Shaping a nanobody against ScmD

The surface this nanobody covers on ScmD, a SynChlorMet cassette protein from Marinilabiliaceae, combines an exposed strand edge with a largely hydrophobic groove between helices. Tyrosines and acidic side chains line its rim. The structures and binding effects described here are all computed, and nothing has been measured.

Target sequence, possibly one domain of the protein: MDVSLVYRKNERFVEKAIGEEKVLVPLTDNVADMNKVYNLNEVASFIYDAIDGVKSMADLKSVLLENYEVTEEVALNDIKYFITDMVDKGVLSIKS

Starting nanobody, 112 residues: EVQLVESGGGLVQAGGSLRLSCVASGIDIDDDPMAWYRQPPGNERDWVATIMPIIAMYADSVKGRFTVSRDNAKNTLYLQMNSLEPEDTATYYCWDIDNKIWGQGTLVTVSS

Modelled complex:
Amino acid sequence: MDVSLVYRKNERFVEKAIGEEKVLVPLTDNVADMNKVYNLNEVASFIYDAIDGVKSMADLKSVLLENYEVTEEVALNDIKYFITDMVDKGVLSIKS
Amino acid sequence: EVQLVESGGGLVQAGGSLRLSCVASGIDIDDDPMAWYRQPPGNERDWVATIMPIIAMYADSVKGRFTVSRDNAKNTLYLQMNSLEPEDTATYYCWDIDNKIWGQGTLVTVSS
């Protein structure tokens, strides 16, 4: 996975913060698909908020390391897995 | 030789709790991205929860009731299920995302 890649949010997903966590709700044909509602814990929510269509995966790693006491290896791996999972779910895509 | 084995399923009344375990053998799941899925009778396998070293995500249908966790020393993934509803009735599977290995499944039946 190329850490220089930049990802963007799919605009069909509406986000709602609930405390430090977040709920992602897809709107398809003006209807929420409740089978594709995703709840993100605090750390997942933080990473999702940092995705701005400008920061690369490497930049997201640096932001996570500045805000959480984790090793560089853990930070990079979690971001890789999170982004891969979000792309598979249609929440994120590679910016073109 | 490499396998994931779920346990802890059974019959429980609505409002009850169960804790599912997924024990890995032949591989080390320490810090692997892992998931729980469930397959209700006659339906597709649905995503329930995903856990990574510091990230966790949940389907809306289980948020606030289910908690995914792991114990690396025991090579085991857990799903704590509280406030169970009849709609939670399903066979529950663990999934190792990187190694692409499914467990054998454990049946949970929630009676009203």

Residues are numbered sequentially along each chain, without an antibody numbering scheme. In the starting model, the binder's CDR2 runs from the groove onto the target strand at N39, while CDR1 and CDR3 meet target Y81. Framework residues W47, D60 and K63 add contacts at the edge. Each variant carries one mutation and is compared with the parent, the best design up to that point.

1. I54->V shortens a CDR2 side chain that lies against target V43, L64, V70 and D78, at a position with backbone hydrogen bonds to N41 and D78. Predicted affinity is essentially unchanged, and the parent stays. Valine keeps those bonds and still meets V43 and D78, but no longer reaches L64 or V70. Next door, binder I55 loses its V43 contact and its hydrogen bond to D78. The far reach of isoleucine appears to be dispensable.

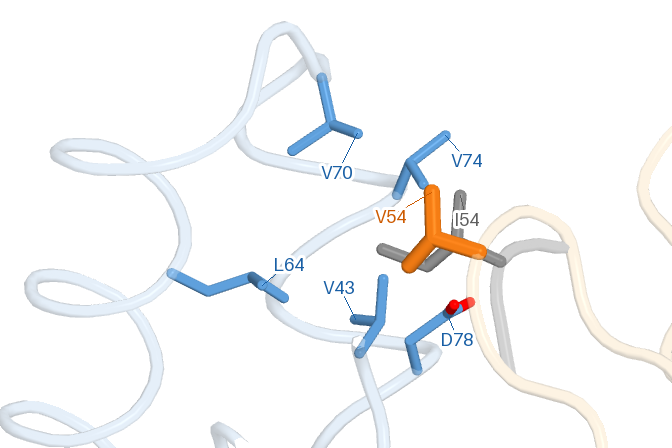
I54->V near target V43, L64, V70, V74 and D78, with the old side chain in gray, the new one in orange and target residues in blue. In every panel, a dashed line is a polar contact in that particular model; the text counts only contacts that most of the models share.

2. M57->F puts an aromatic ring in place of the CDR2 methionine that rests on target L40, F82 and D85. Predicted affinity decreases. The variant has no reliable placement on the target, so its contacts cannot be read. One possibility is that a space that accepts a flexible methionine is the wrong shape for a rigid ring.

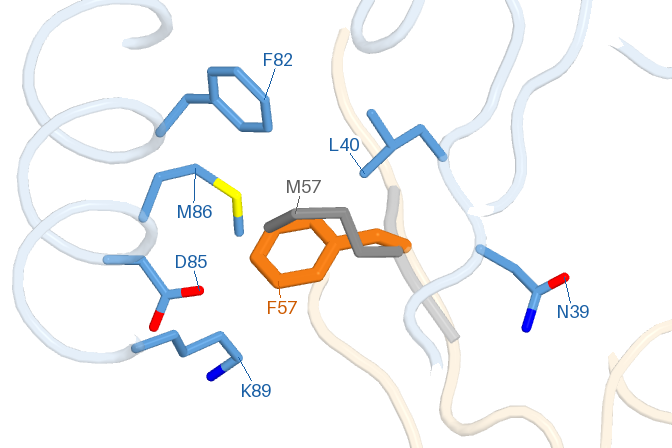
M57->F with target L40, F82, D85 and M86.

3. P33->L changes the CDR1 proline that sits against target Y81. The result is a decrease in predicted affinity, and the modelled binding mode becomes uncertain. Leucine is larger than proline and frees the backbone, but there is no trustworthy structure to show whether either difference matters.

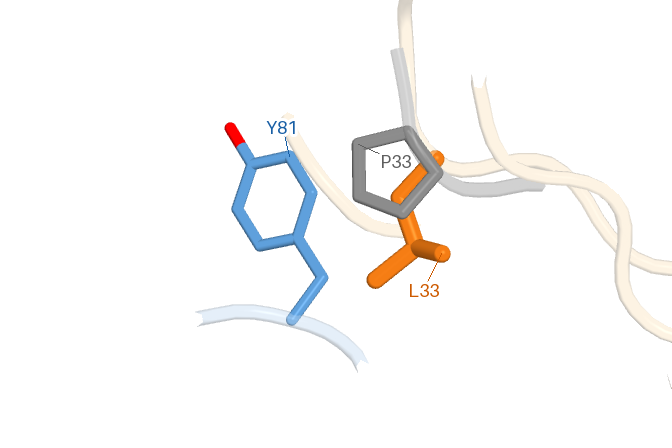
P33->L beside target Y81.

4. M57->P returns to the binder methionine that contacts target L40, F82 and D85. Predicted affinity decreases, with no dependable arrangement of the complex. Proline cannot reach as far as methionine, and it restricts the backbone between two residues that hydrogen-bond to the target's main chain. Either effect could be responsible.

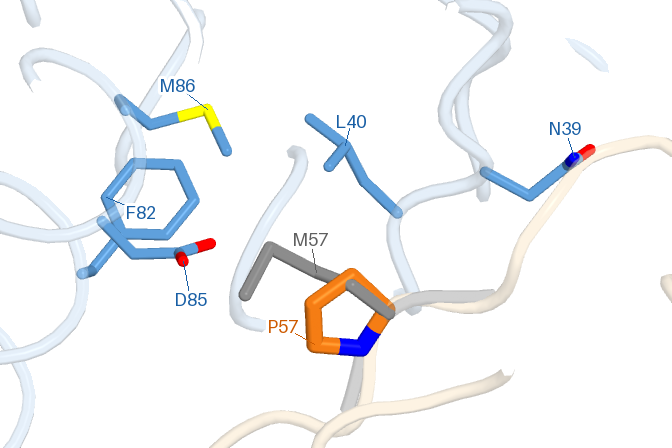
M57->P, laid onto the parent's pose, with target L40, F82, D85 and M86.

5. I55->L moves the branch point of a CDR2 side chain seated among target V43, A44, I47, D78 and F82. For this variant predicted affinity decreases, and its position on the target is unresolved. The two residues are isomers of similar hydrophobicity, which suggests that the groove is sensitive to shape.

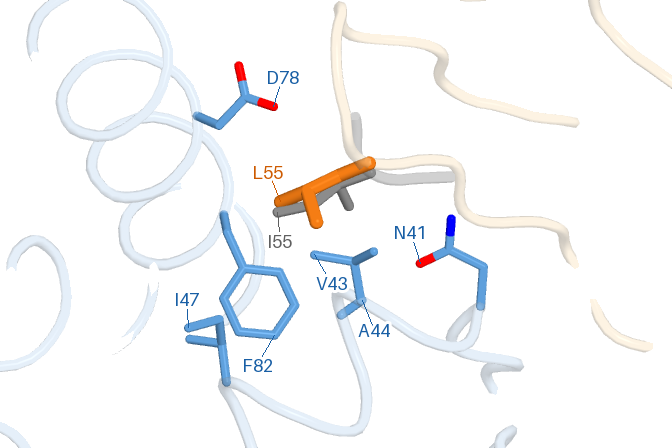
I55->L among target V43, A44, I47, D78 and F82.

6. Y58->W enlarges a CDR2 aromatic residue whose contribution so far is backbone hydrogen bonding to target N39. Predicted affinity increases greatly, and this variant becomes the parent. Tryptophan preserves the backbone pairing and adds side-chain contact with target E21, N39, L40 and N41. The broad indole probably covers a stretch of the strand surface that tyrosine leaves open. Even polar residues such as these offer methylene groups and flat amides for a ring to lie on.

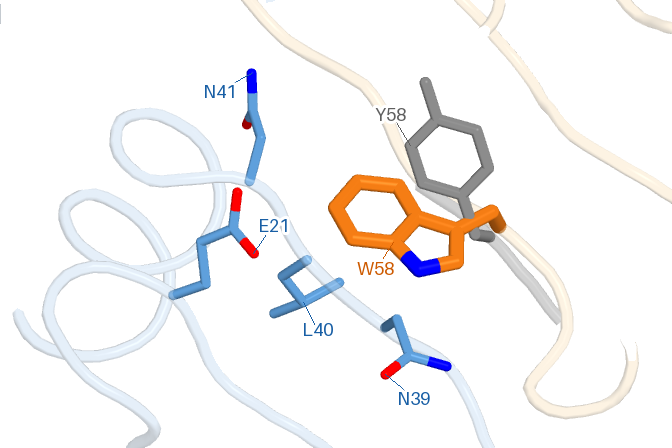
Y58->W with target E21, N39, L40 and N41.

7. A56->I adds bulk to the CDR2 residue that touches target N41 and pairs with its backbone. Predicted affinity increases, so I56 is carried forward with W58. Isoleucine makes the same kinds of contact with N41 as alanine, and binder I55 loses touch with target V43, so the contacts do not explain the gain. A larger hydrophobic side chain may simply cover N41 and shelter the backbone hydrogen bonds more fully.

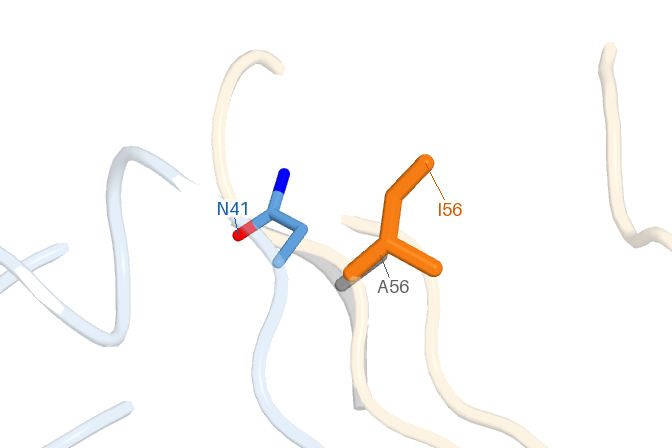
A56->I beside target N41.

8. I97->F alters a CDR3 residue that has no persistent contact with the target. There is no appreciable change in predicted affinity, and the mutation is not kept. The ring only grazes target Y81, while binder D98 stops resting against that tyrosine. Extra bulk here seems to buy little useful surface.

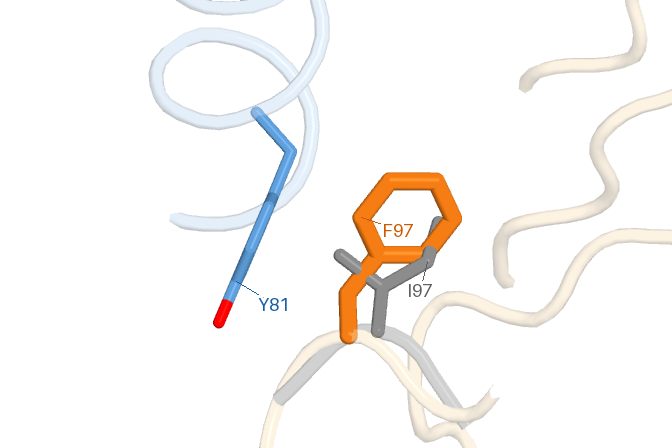
I97->F near target Y81.

9. W58->K replaces the binder indole lying across target E21, N39, L40 and N41 with a flexible, positively charged chain. Predicted affinity decreases sharply. The main-chain pairing with N39 survives, but the side-chain contacts disappear and no salt bridge to E21 forms. Contacts gained elsewhere, from binder W47 to target K89, M57 to D85 and D60 to the V37 backbone, do not compensate. Surface coverage appears to matter more here than complementary charge.

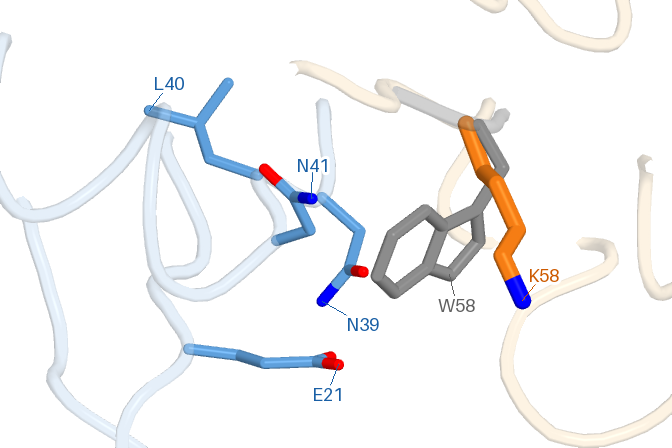
W58->K with target E21, N39, L40 and N41.

10. I56->L swaps isomers at the CDR2 position paired with target N41. Predicted affinity holds level, and the parent keeps isoleucine. Leucine reproduces the N41 contacts, and the framework picks up the links from binder W47 to target K89 and from D60 to the V37 backbone. Since leucine matches isoleucine and isoleucine beats alanine, hydrophobic bulk probably counts for more than branching at this position.

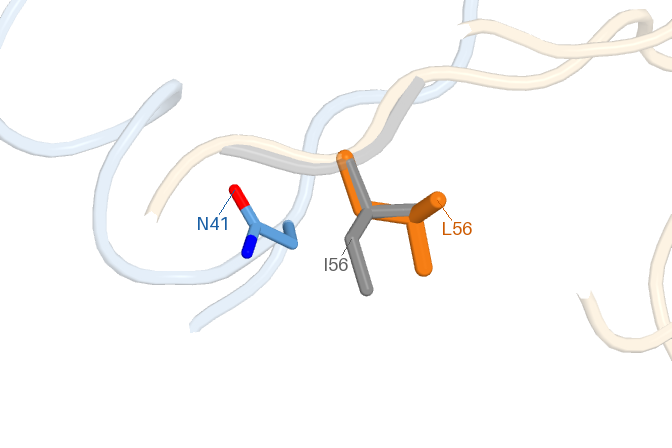
I56->L beside target N41.

11. I97->T introduces a hydroxyl at the CDR3 position where isoleucine stays clear of the target. Predicted affinity remains about the same. Threonine both touches target Y81 and hydrogen-bonds to it, while binder D98 again gives up its close fit against the ring. This may be one contact traded for another, and a hydrogen bond at an exposed rim often gains little over one to water.

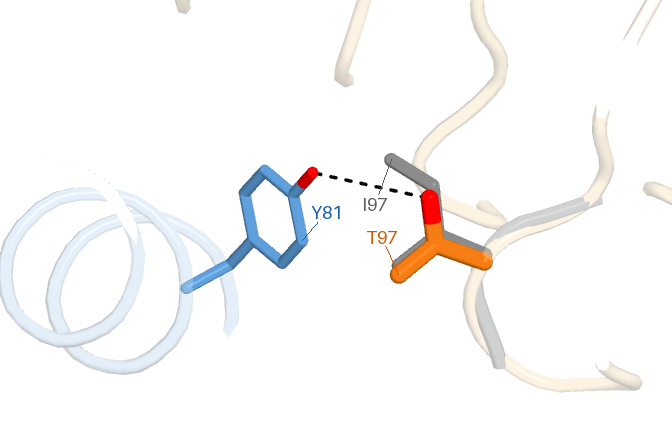
I97->T near target Y81.

12. I97->V trims the same noncontacting binder isoleucine by a methylene group. No clear shift in predicted affinity follows. Valine also makes no lasting contact, and the framework links to target K89 and V37 reappear without evident benefit. With aromatic, polar and smaller aliphatic replacements all neutral, position 97 looks permissive.

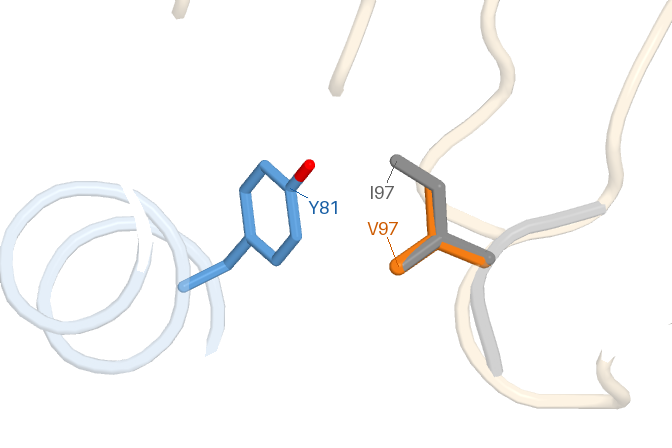
I97->V near target Y81.

13. I55->L is now made in the parent carrying I56 and W58, where the isoleucine contacts target A44, I47, D78 and F82. Predicted affinity decreases by a large margin. This time the contacts can be read: leucine keeps A44, F82 and the backbone hydrogen bond to D78, and gains V43, but loses I47. The framework links to K89 and V37 also return. Isoleucine's reach to I47, or its beta-branched shape more generally, is the likely reason it is preferred in both backgrounds.

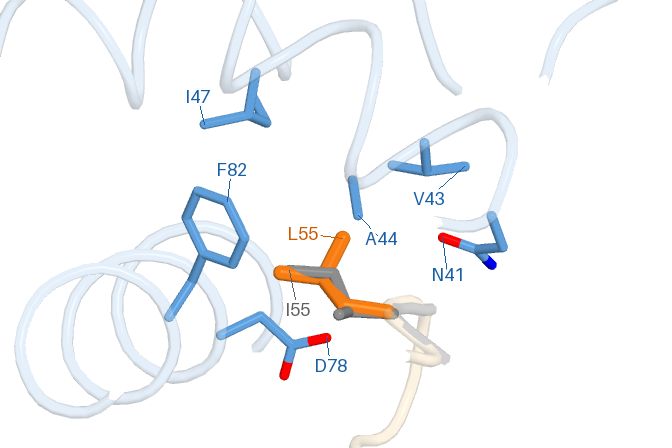
I55->L among target V43, A44, I47, D78 and F82.

14. W58->F puts a smaller aromatic ring where the binder tryptophan spans target E21, N39, L40 and N41. A large decrease in predicted affinity results. Like the original tyrosine, phenylalanine maintains the hydrogen bonds to N39 without lying on the surrounding surface. Taken with the lysine variant, this suggests that the size and shape of the indole are what count, and that aromatic character alone is insufficient.

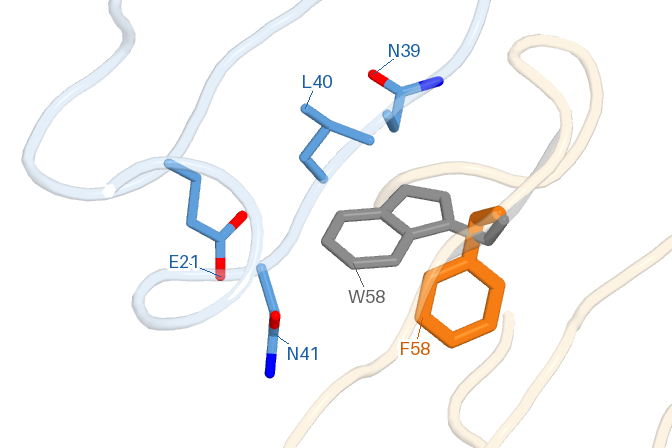
W58->F with target E21, N39, L40 and N41.

15. P33->N places a small polar residue at the CDR1 contact with target Y81. Predicted affinity decreases. Asparagine still touches Y81, but binder D98 no longer lies against it. That loss is at best a partial explanation, because it also occurs in neutral variants at position 97.

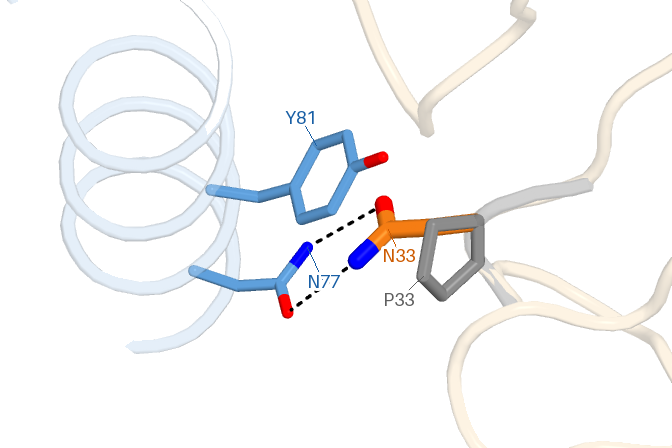
P33->N with target N77 and Y81.

16. P33->L is repeated in the current parent, whose proline still rests on target Y81. As in the starting design, predicted affinity decreases. Leucine keeps contact with Y81, but binder D98 loses both its hydrogen bond and its close contact with that tyrosine. The larger branched side chain may disturb the way CDR1 and CDR3 share the ring.

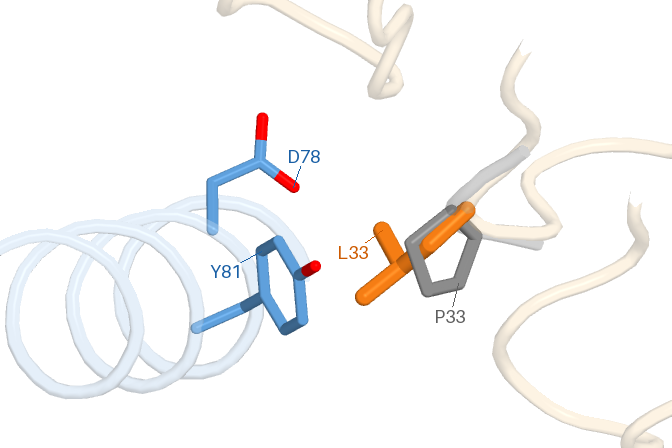
P33->L with target D78 and Y81.

17. M57->L changes the CDR2 methionine, which in this parent contacts target L40 and F82. Predicted affinity is little changed, so methionine stays. Leucine meets the same residues, and binder W47 regains target K89. The position seems to suit a medium-sized aliphatic chain, although phenylalanine and proline were tried only in the starting design and the comparison is indirect.

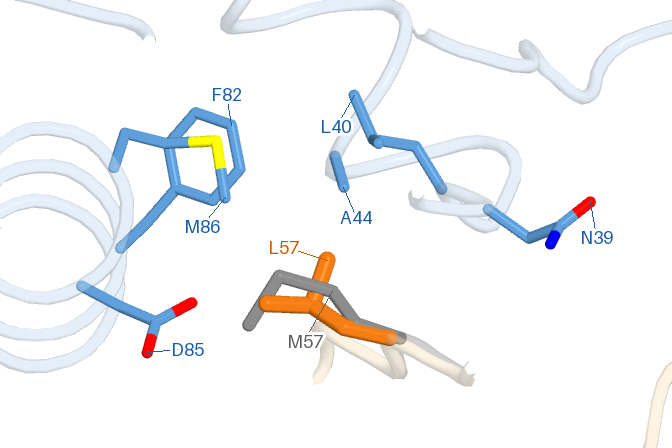
M57->L with target L40, A44, F82, D85 and M86.

18. P33->E brings a negative charge to the binder position against target Y81. Predicted affinity stays about level, and the parent is retained. Glutamate touches Y81 and leaves the binder's D98 contacts intact, but comes close to the like charge of target D85. CDR2 also adjusts: M52 exchanges target D78 for F82, P53 reaches Y81 and I55 regains V43. These gains may offset the repulsion. The result also shows that proline is not strictly required here.

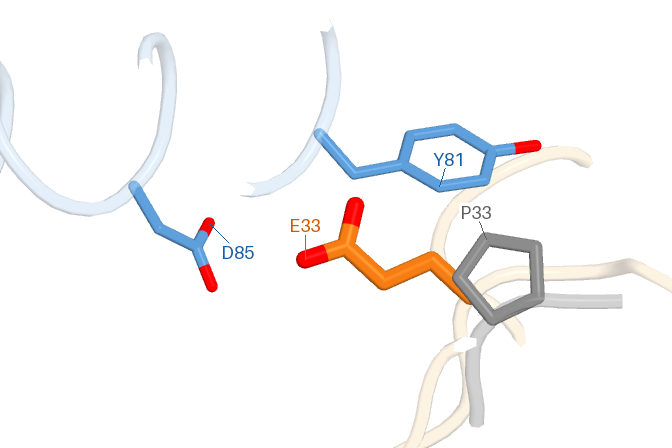
P33->E with target Y81 and D85.

19. P53->Q replaces the CDR2 proline that leans on target D78. Predicted affinity increases, and the variant becomes the parent. Glutamine contacts target V74 and makes a backbone hydrogen bond to D78, while binder M52 gains contact with F82. Proline lacks a backbone NH, so replacing it plausibly supplies a donor for the acidic side chain. This variant cannot separate that effect from the added contact with V74.

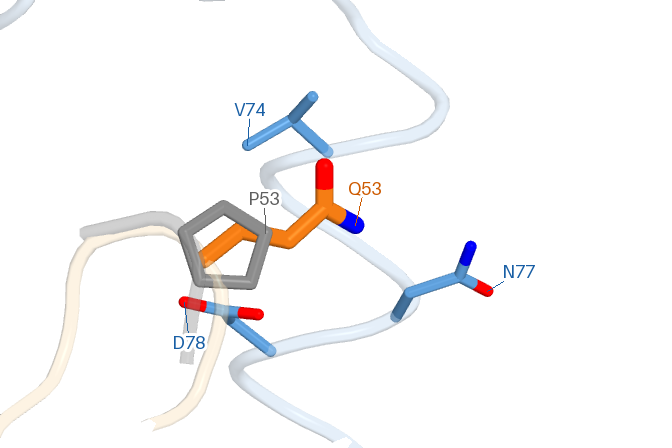
P53->Q with target V74, N77 and D78.

The best design overall carries P53->Q, A56->I and Y58->W, all in CDR2. Its predicted affinity is far higher than that of the starting nanobody, and its interface is modelled with confidence.

Final sequence: EVQLVESGGGLVQAGGSLRLSCVASGIDIDDDPMAWYRQPPGNERDWVATIMQIIIMWADSVKGRFTVSRDNAKNTLYLQMNSLEPEDTATYYCWDIDNKIWGQGTLVTVSS

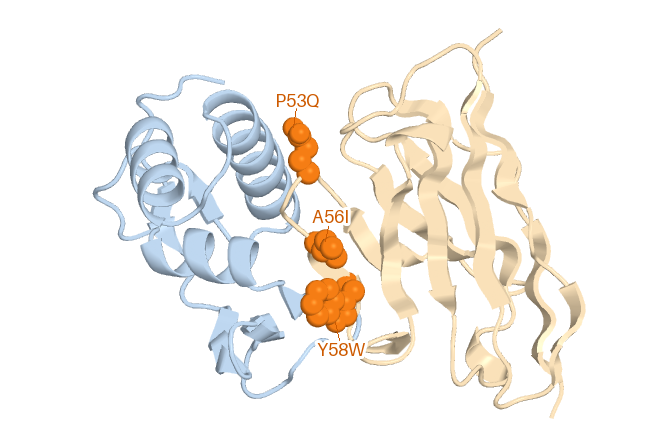
The whole final complex, with the target in pale blue, the binder in pale orange and the side chains that differ from the start as orange spheres.

Against this target, the predictions favor a CDR2 that pairs with the backbone of target N39 and N41 and offers backbone hydrogen bonds to D78. Along the strand, they favor tryptophan at binder position 58 to cover target E21 and N39 through N41, and isoleucine or leucine at 56. In the groove, they favor isoleucine at 55 against target A44, I47 and F82, and methionine or leucine at 57 against L40 and F82. Glutamine is preferred to proline at 53, and either isoleucine or valine serves at 54. Around target Y81, the models support keeping binder P33 and D98, with glutamate tolerated at 33 and considerable freedom at 97.

The changes to avoid, on the same predictions, are a smaller ring or lysine at binder position 58, leucine at 55, phenylalanine or proline at 57, and leucine or asparagine at 33. Framework contacts with target V37 and K89 come and go without tracking the outcome, so the fit of CDR2 is the better guide to predicted affinity.